The starting design is a 63-residue minibinder with two helices, set against a DUF4272 domain-containing protein from Actinomycetes.

Target: MTSLLFDPRHIRTRTCDDLAQLGVKVHPDYLPLIFAPGEDISLRSLRDIEARSAILNVVQARVFDMPPQLAMRWLLDAHVLEELTPDEWQFIATGKGTPQRYSEQLECLFALAWTLGLVPHLDPSEYCSDALPSLMPDLRTSESFTTWKARTLPACRDAVEIAEMLDLYSCLDWLYSDARSRRAAPPGPLDESLLWHRRWALEWVVVLTGRGRSGGSTWDKVSL

Starting binder: VLFEDMNDEEYEEYARIHLNLLRRKRRLYESFLDYLKEFAPGGESPSDRIIKSLRKEEKRYAL

This is the structural model for those sequences.
Amino acid sequence: MTSLLFDPRHIRTRTCDDLAQLGVKVHPDYLPLIFAPGEDISLRSLRDIEARSAILNVVQARVFDMPPQLAMRWLLDAHVLEELTPDEWQFIATGKGTPQRYSEQLECLFALAWTLGLVPHLDPSEYCSDALPSLMPDLRTSESFTTWKARTLPACRDAVEIAEMLDLYSCLDWLYSDARSRRAAPPGPLDESLLWHRRWALEWVVVLTGRGRSGGSTWDKVSL
Amino acid sequence: VLFEDMNDEEYEEYARIHLNLLRRKRRLYESFLDYLKEFAPGGESPSDRIIKSLRKEEKRYAL
């Protein structure tokens, strides 16, 4: 299990090739690596990623006017209610919060769907597919968490594939954020919120060990 | 002062692509609203306000 070491410089070389295809040139040493050489990568458990996806699905349904009683009942029946963040609990139960902030988390959910193998691509030039609701539990019919898993058969992608995607989004997010902070032209026409939210989800999925880090953070404590 | 170092041709290309992305985002949100509309009561909802906000942002790049 732990005998395979990832080479973050080799991953970065792949990222630089992808950025060049997007019209962005970056030297491999320009941006921080997503992990130090010799560090181990692990992933959130399949069950954790499934539960987080289910919670985000309910959050989106609440943005789009699902009644709070139905949302809370679904979460209770799925046994994921205790995994809500305090802000999610407040928003789902009472509607208090900023719906626009939560609506951008559609891109977090799409990134998690990609990590679960439910969609083949996580292309930074494309918004999430409008098929995304059908890939999640169907809240209109109260499809159970168990039925959803049996229907979609989620299976986590391998850690190298997820690490490669995290490196790409980390570089993109950094480049766009840096350009905005300097009031410079963005590196390209990509949507900064999309990049940020997909990075958030991927950072949450990838757990780094061996640098004095604790296990992965809670969803609301991801450090970018 | 969004794009201080961008010439007119560069801005037009950026605006064209960005407007297309914003329209796709709005259509995605409208699709979600249609998907869940059987839960929505009458009147303006948070999702309606989000769609209105996206249309306002589209106008910023349409001209």

All structures and binding effects here come from computation, not measurement.

The binder's first helix supplies most of the interface. Its Tyr14 and Ile17 rest on target Pro186 and Pro189, while its Arg24 and Lys25 form salt bridges with target Glu126 and Glu104. Further along, binder Tyr29, Phe32, Leu33 and Leu36 gather around target Phe64, and binder Tyr35 and Phe39 reach target Arg140. The second helix lies against target Phe64, Asp65, Pro99 and Gln100. Each variant is built on, and compared with, the best design so far, the incumbent.

With Arg24Tyr and Phe39Trp, both in the first helix, predicted binding suffers. The variant cannot be placed reliably on the target, so its contacts are unknown. Tyrosine lacks the charge that paired with target Glu126, and tryptophan may be too bulky for the site lined by target Met66, Pro67, Leu139 and Arg140. Either could be responsible.

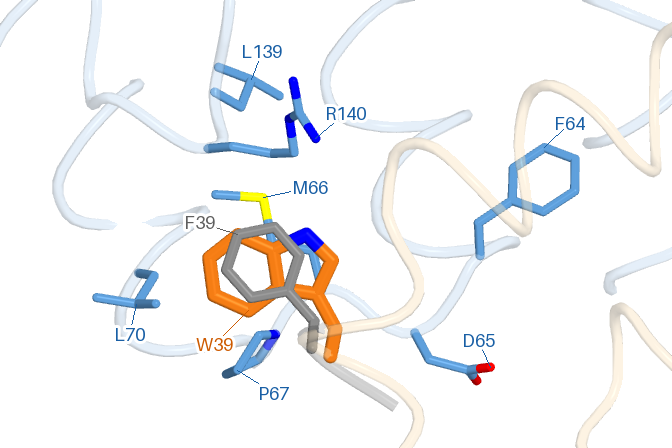
Phe39Trp, with the old side chain gray, the new one orange, and target residues including Met66, Pro67, Leu139 and Arg140 blue. Only one of the repeated predictions is pictured each time, with dashes for its possible hydrogen bonds; a bond that most other predictions lack is treated as absent in the text.

The substitution Phe3Leu, in the N-terminal loop, makes the modelled hold on the target far tighter. Phenylalanine had no lasting contact, whereas leucine settles against target Arg183, Ala184 and Ala185 and forms a backbone hydrogen bond with that arginine. Its neighbours join in: binder Val1 pairs its backbone with target Ala185, and binder Leu2 and Met6 touch the two alanines. The smaller side chain probably lets the whole segment lie close. This becomes the incumbent.

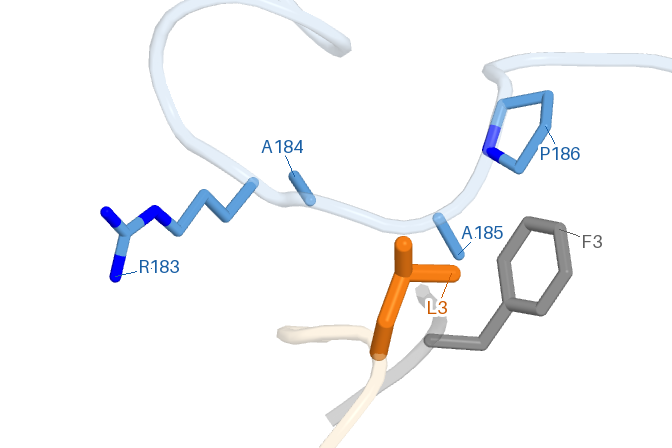
Phe3Leu beside target Arg183, Ala184, Ala185 and Pro186.

Computationally, the binder carrying His18Gln and Ser31Ala in the first helix binds better than the incumbent. The contacts hardly explain it. Position 18 goes from no stable contact to grazing target Pro186, and position 31 only brushes target Asp130 before and after. Both new residues generally favor helices, which may help. The pair is carried forward.

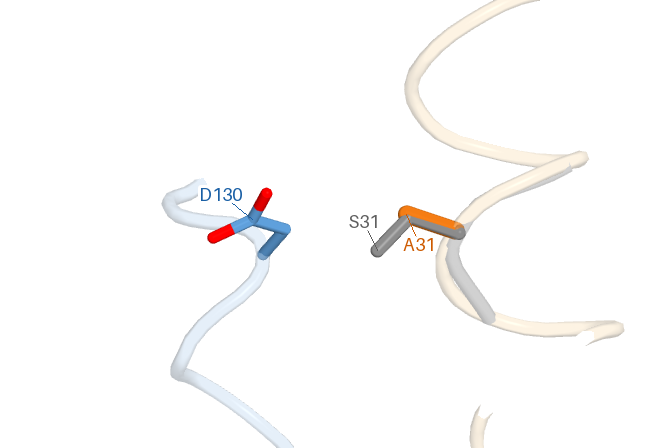
Ser31Ala next to target Asp130.

For Gln18Val with Tyr29Asp, the predicted effect is strongly unfavorable, and no dependable binding arrangement emerges. Binder Tyr29 had hydrogen-bonded to target Ser103 and leaned on target Leu106. Aspartate removes the ring and would put a negative charge near target Glu104. That seems a likelier cause than altering the marginal contact at position 18, though the two are not separated.

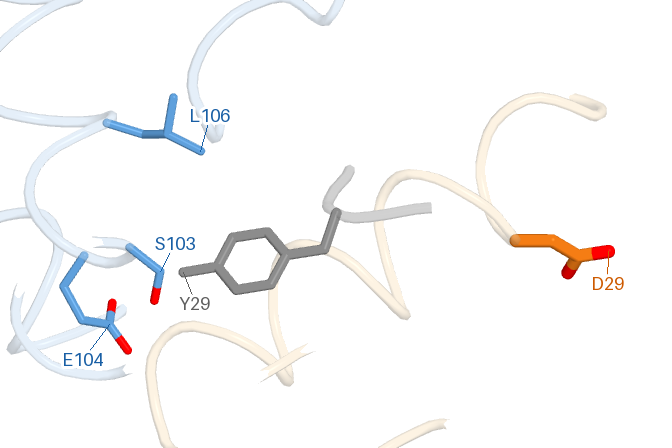
Tyr29Asp, overlaid on the earlier design's pose, with target Ser103, Glu104 and Leu106.

Leu3Ile and Phe39His together undermine the computed interaction. Isoleucine keeps the backbone hydrogen bond to target Arg183 but no longer packs against that residue. Histidine retains target Pro67 and Arg140 while losing target Asp65, Met66 and Leu139, as might be expected of a smaller, more polar ring. Packing thins at both sites, so both may contribute.

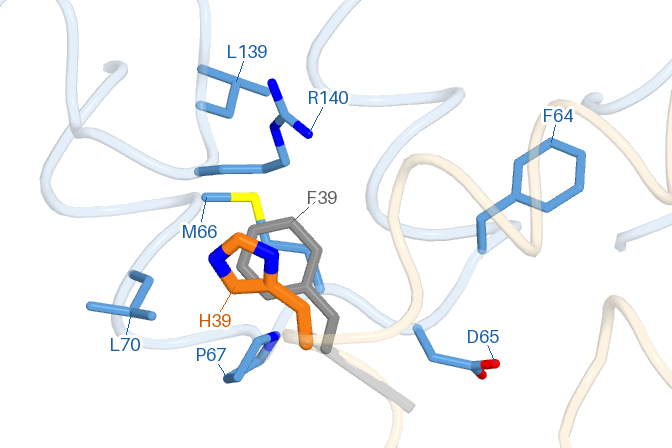
Phe39His among target Asp65, Met66, Pro67, Leu139 and Arg140.

Val1Ile plus Tyr35Thr yields a binder predicted to grip less firmly than the incumbent. Position 1 keeps its backbone bond to target Ala185, which points suspicion at position 35. Threonine still touches target Pro133 and keeps the backbone hydrogen bond to target Arg140, but loses tyrosine's packing and side-chain hydrogen bond with that arginine, presumably for lack of reach. Binder Leu36 loses touch with it too.

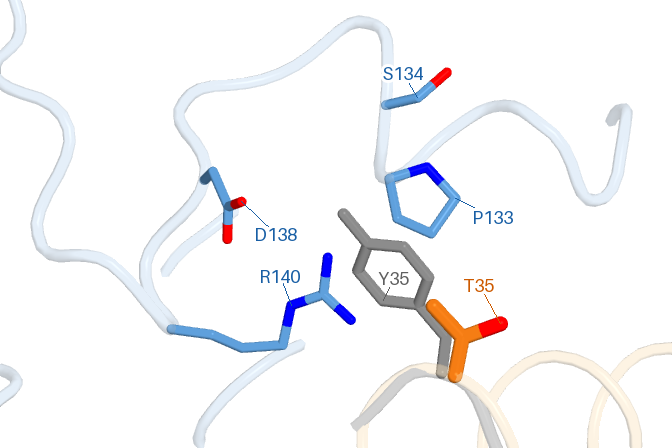
Tyr35Thr near target Pro133, Ser134, Asp138 and Arg140.

In the case of Val1Trp and Arg24Asn, modelled binding suffers. The N-terminal loop loses its backbone bonds to target Ala185 and Arg183, and tryptophan finds no steady partner. Asparagine merely grazes target Tyr127, giving up arginine's salt bridge to target Glu126 and hydrogen bond to the backbone of target Ser125. New contacts from binder Tyr14, Gln18 and Leu21 apparently do not compensate.

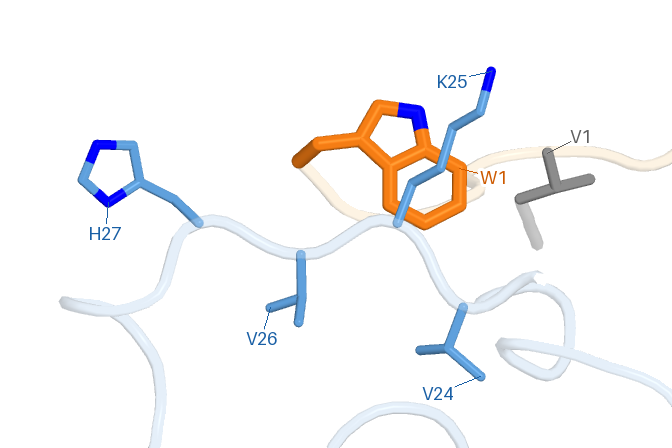
Val1Trp, with the old binder overlaid on the new pose, near target Val24, Lys25, Val26 and His27.

Introducing Glu38Arg and Phe39Arg at the end of the first helix loosens the predicted hold. Binder Glu38 lay against target Arg140, and its replacement puts a like charge nearby. At position 39, arginine keeps only target Arg140 from phenylalanine's broad set of partners. Charge repulsion and lost hydrophobic packing are both plausible costs.

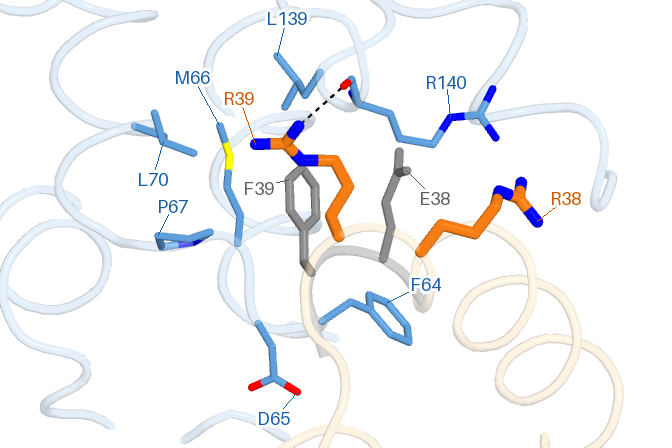
Glu38Arg and Phe39Arg with target Met66, Pro67, Leu139 and Arg140.

In the calculations, the variant with Ser47Ala in the second helix compares favorably with the incumbent. Alanine keeps serine's backbone hydrogen bond to target Val63 and contact with target Phe64, and now packs against the valine as well. So does binder Pro46, while binder Ser45 trades its hydrogen bond to target Asp65 for packing on target Phe64 and Asp65. A small nonpolar side chain seems to seat this helix more snugly, and the substitution is kept.

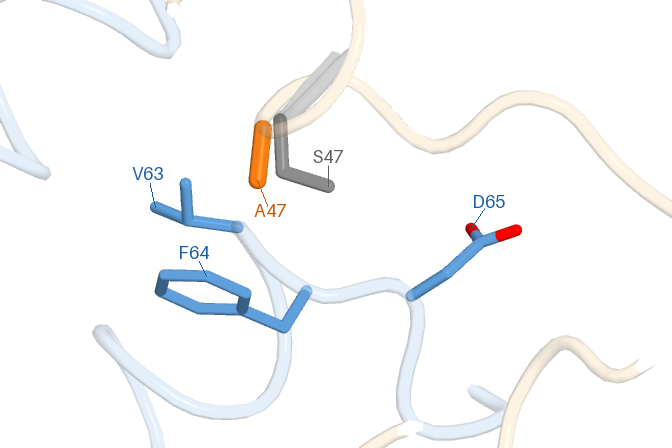
Ser47Ala against target Val63, Phe64 and Asp65.

The computed verdict on Met6Trp, in the N-terminal loop, is strongly unfavorable. Tryptophan touches target Ala185 just as methionine did, but its neighbours pay: binder Leu2 loses target Ala184, and binder Leu3 loses target Ala184 and Ala185. The large ring probably pushes the segment out of position, a reason to check contacts beyond the substituted residue.

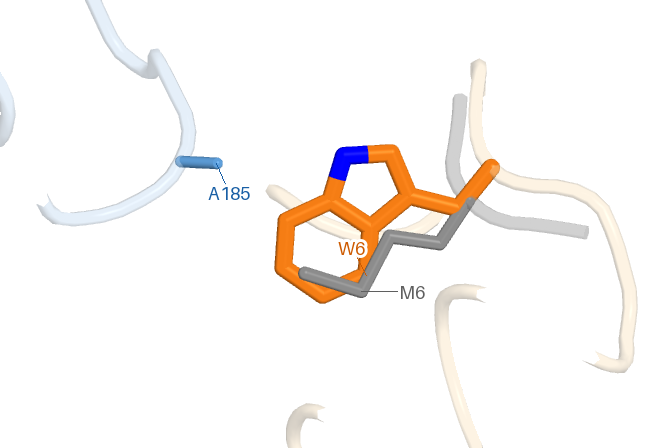
Met6Trp beside target Ala185.

Tyr29Phe leaves the predicted strength of the interaction essentially undisturbed. The hydrogen bond to target Ser103 goes with the hydroxyl, but the ring still meets target Ser103 and Leu106 and also touches target Phe64. Alongside the aspartate variant, this suggests that the ring matters more than the hydrogen bond. The incumbent keeps its tyrosine.

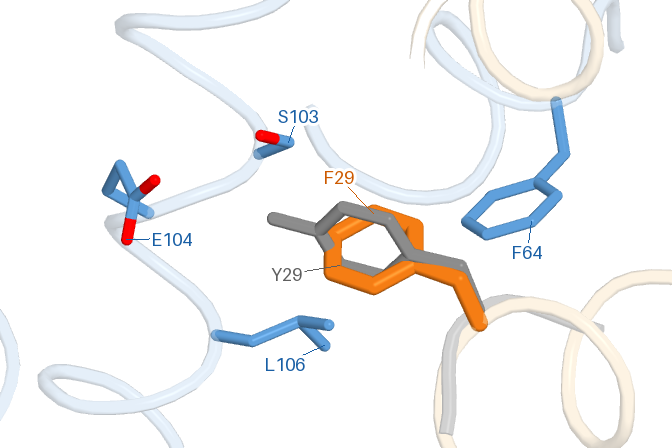
Tyr29Phe with target Phe64, Ser103, Glu104 and Leu106.

Leu21Asn with Phe39Ile gives a binder expected to grip about as firmly as the incumbent. In the first helix, asparagine exchanges leucine's packing on target Tyr127 and Asp191 for a hydrogen bond to the backbone of target Pro189. Isoleucine covers less than phenylalanine but retains the hydrophobic target residues Met66 and Leu139, and binder Glu38 gains a salt bridge to target Arg140. Gains and losses may cancel, and neither substitution is adopted.

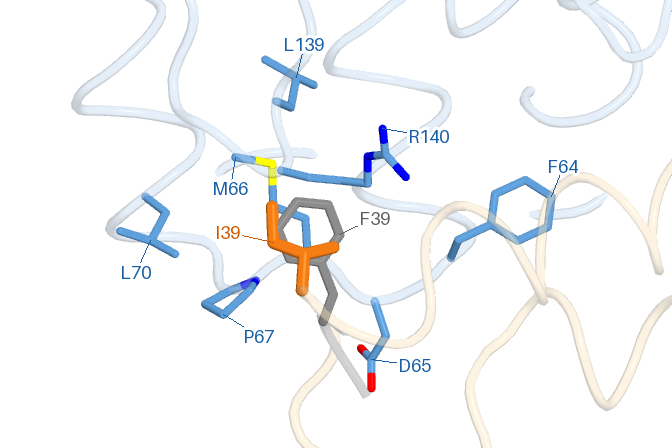
Phe39Ile among target Met66, Pro67, Leu139 and Arg140.

With Phe32Gln and Phe39Asn, computed binding weakens. Glutamine still reaches target Phe64, Leu106 and Pro133, but loses target Leu132 and brings an amide into greasy surroundings. Asparagine at 39 is left with a glancing contact to target Arg140. Both changes probably sacrifice hydrophobic burial.

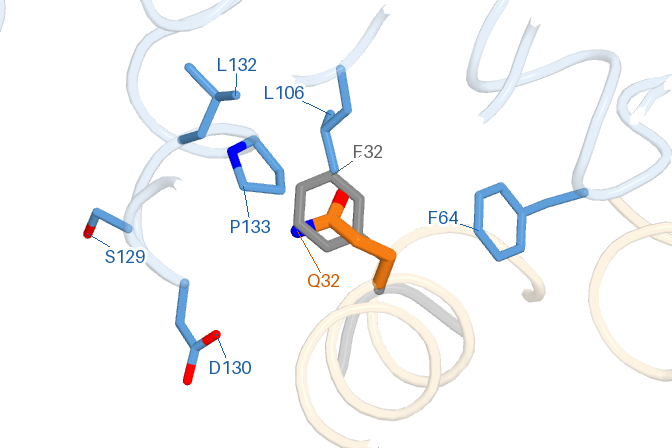
Phe32Gln amid target Phe64, Leu106, Leu132 and Pro133.

Making the substitutions Leu21Tyr and Pro46Asn leaves the modelled hold far looser. Tyrosine gives up target Asp191 but adds packing and hydrogen bonds at target Pro189 and Leu190. At the start of the second helix, asparagine keeps target Pro99 but loses target Val63 and Asp65. Binder Ser45 also loses its packing, and binder Ala47 its backbone bond. Proline's rigidity may organize this corner, although a cost from the tyrosine cannot be excluded.

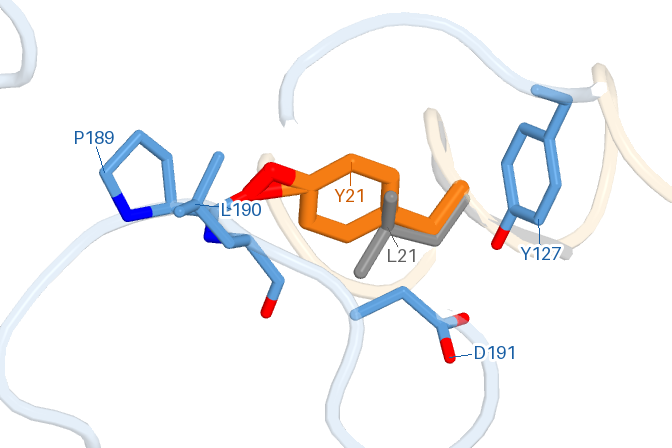
Leu21Tyr near target Tyr127, Pro189, Leu190 and Asp191.

Computationally, the binder carrying Phe32Ile and Ser45Arg compares unfavorably with the incumbent. Like glutamine, isoleucine misses target Leu132, hinting that hydrophobicity without phenylalanine's reach is insufficient. In the loop between the helices, arginine keeps target Asp65 but loses target Phe64, so it may share the blame.

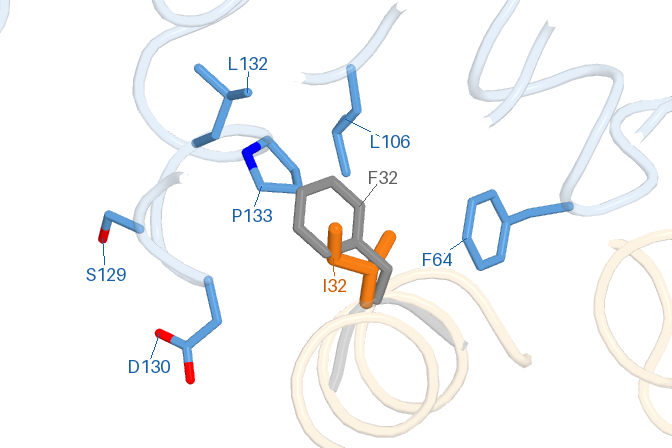
Phe32Ile amid target Phe64, Leu106, Leu132 and Pro133.

The best design overall carries Phe3Leu, His18Gln, Ser31Ala and Ser47Ala. It is predicted to bind far better than the start, with a confidently modelled interface.

Its sequence: VLLEDMNDEEYEEYARIQLNLLRRKRRLYEAFLDYLKEFAPGGESPADRIIKSLRKEEKRYAL

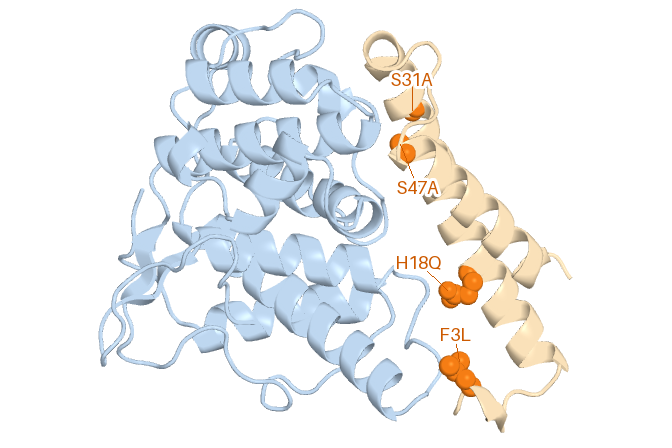
The final complex, with the target pale blue, the binder pale orange and side chains that differ from the start as orange spheres.

For this target, the predictions favor an N-terminal loop that pairs its backbone with target Arg183 and Ala185, with leucine at binder position 3 and no bulky aromatics at 1, 3 or 6. Along the first helix, they favor a ring at 29, with or without the hydroxyl. Less certainly, since the evidence comes from paired substitutions, they favor arginine at 24 facing target Glu126, phenylalanine at 32 reaching target Leu132, tyrosine at 35 against target Arg140, and a hydrophobe such as phenylalanine or perhaps isoleucine at 39. The second helix fares best with alanine at 47, and probably proline at 46, against target Val63. The changes to avoid are polar or charged side chains at binder positions 32 and 39, an acid at 29, and added positive charge beside target Arg140.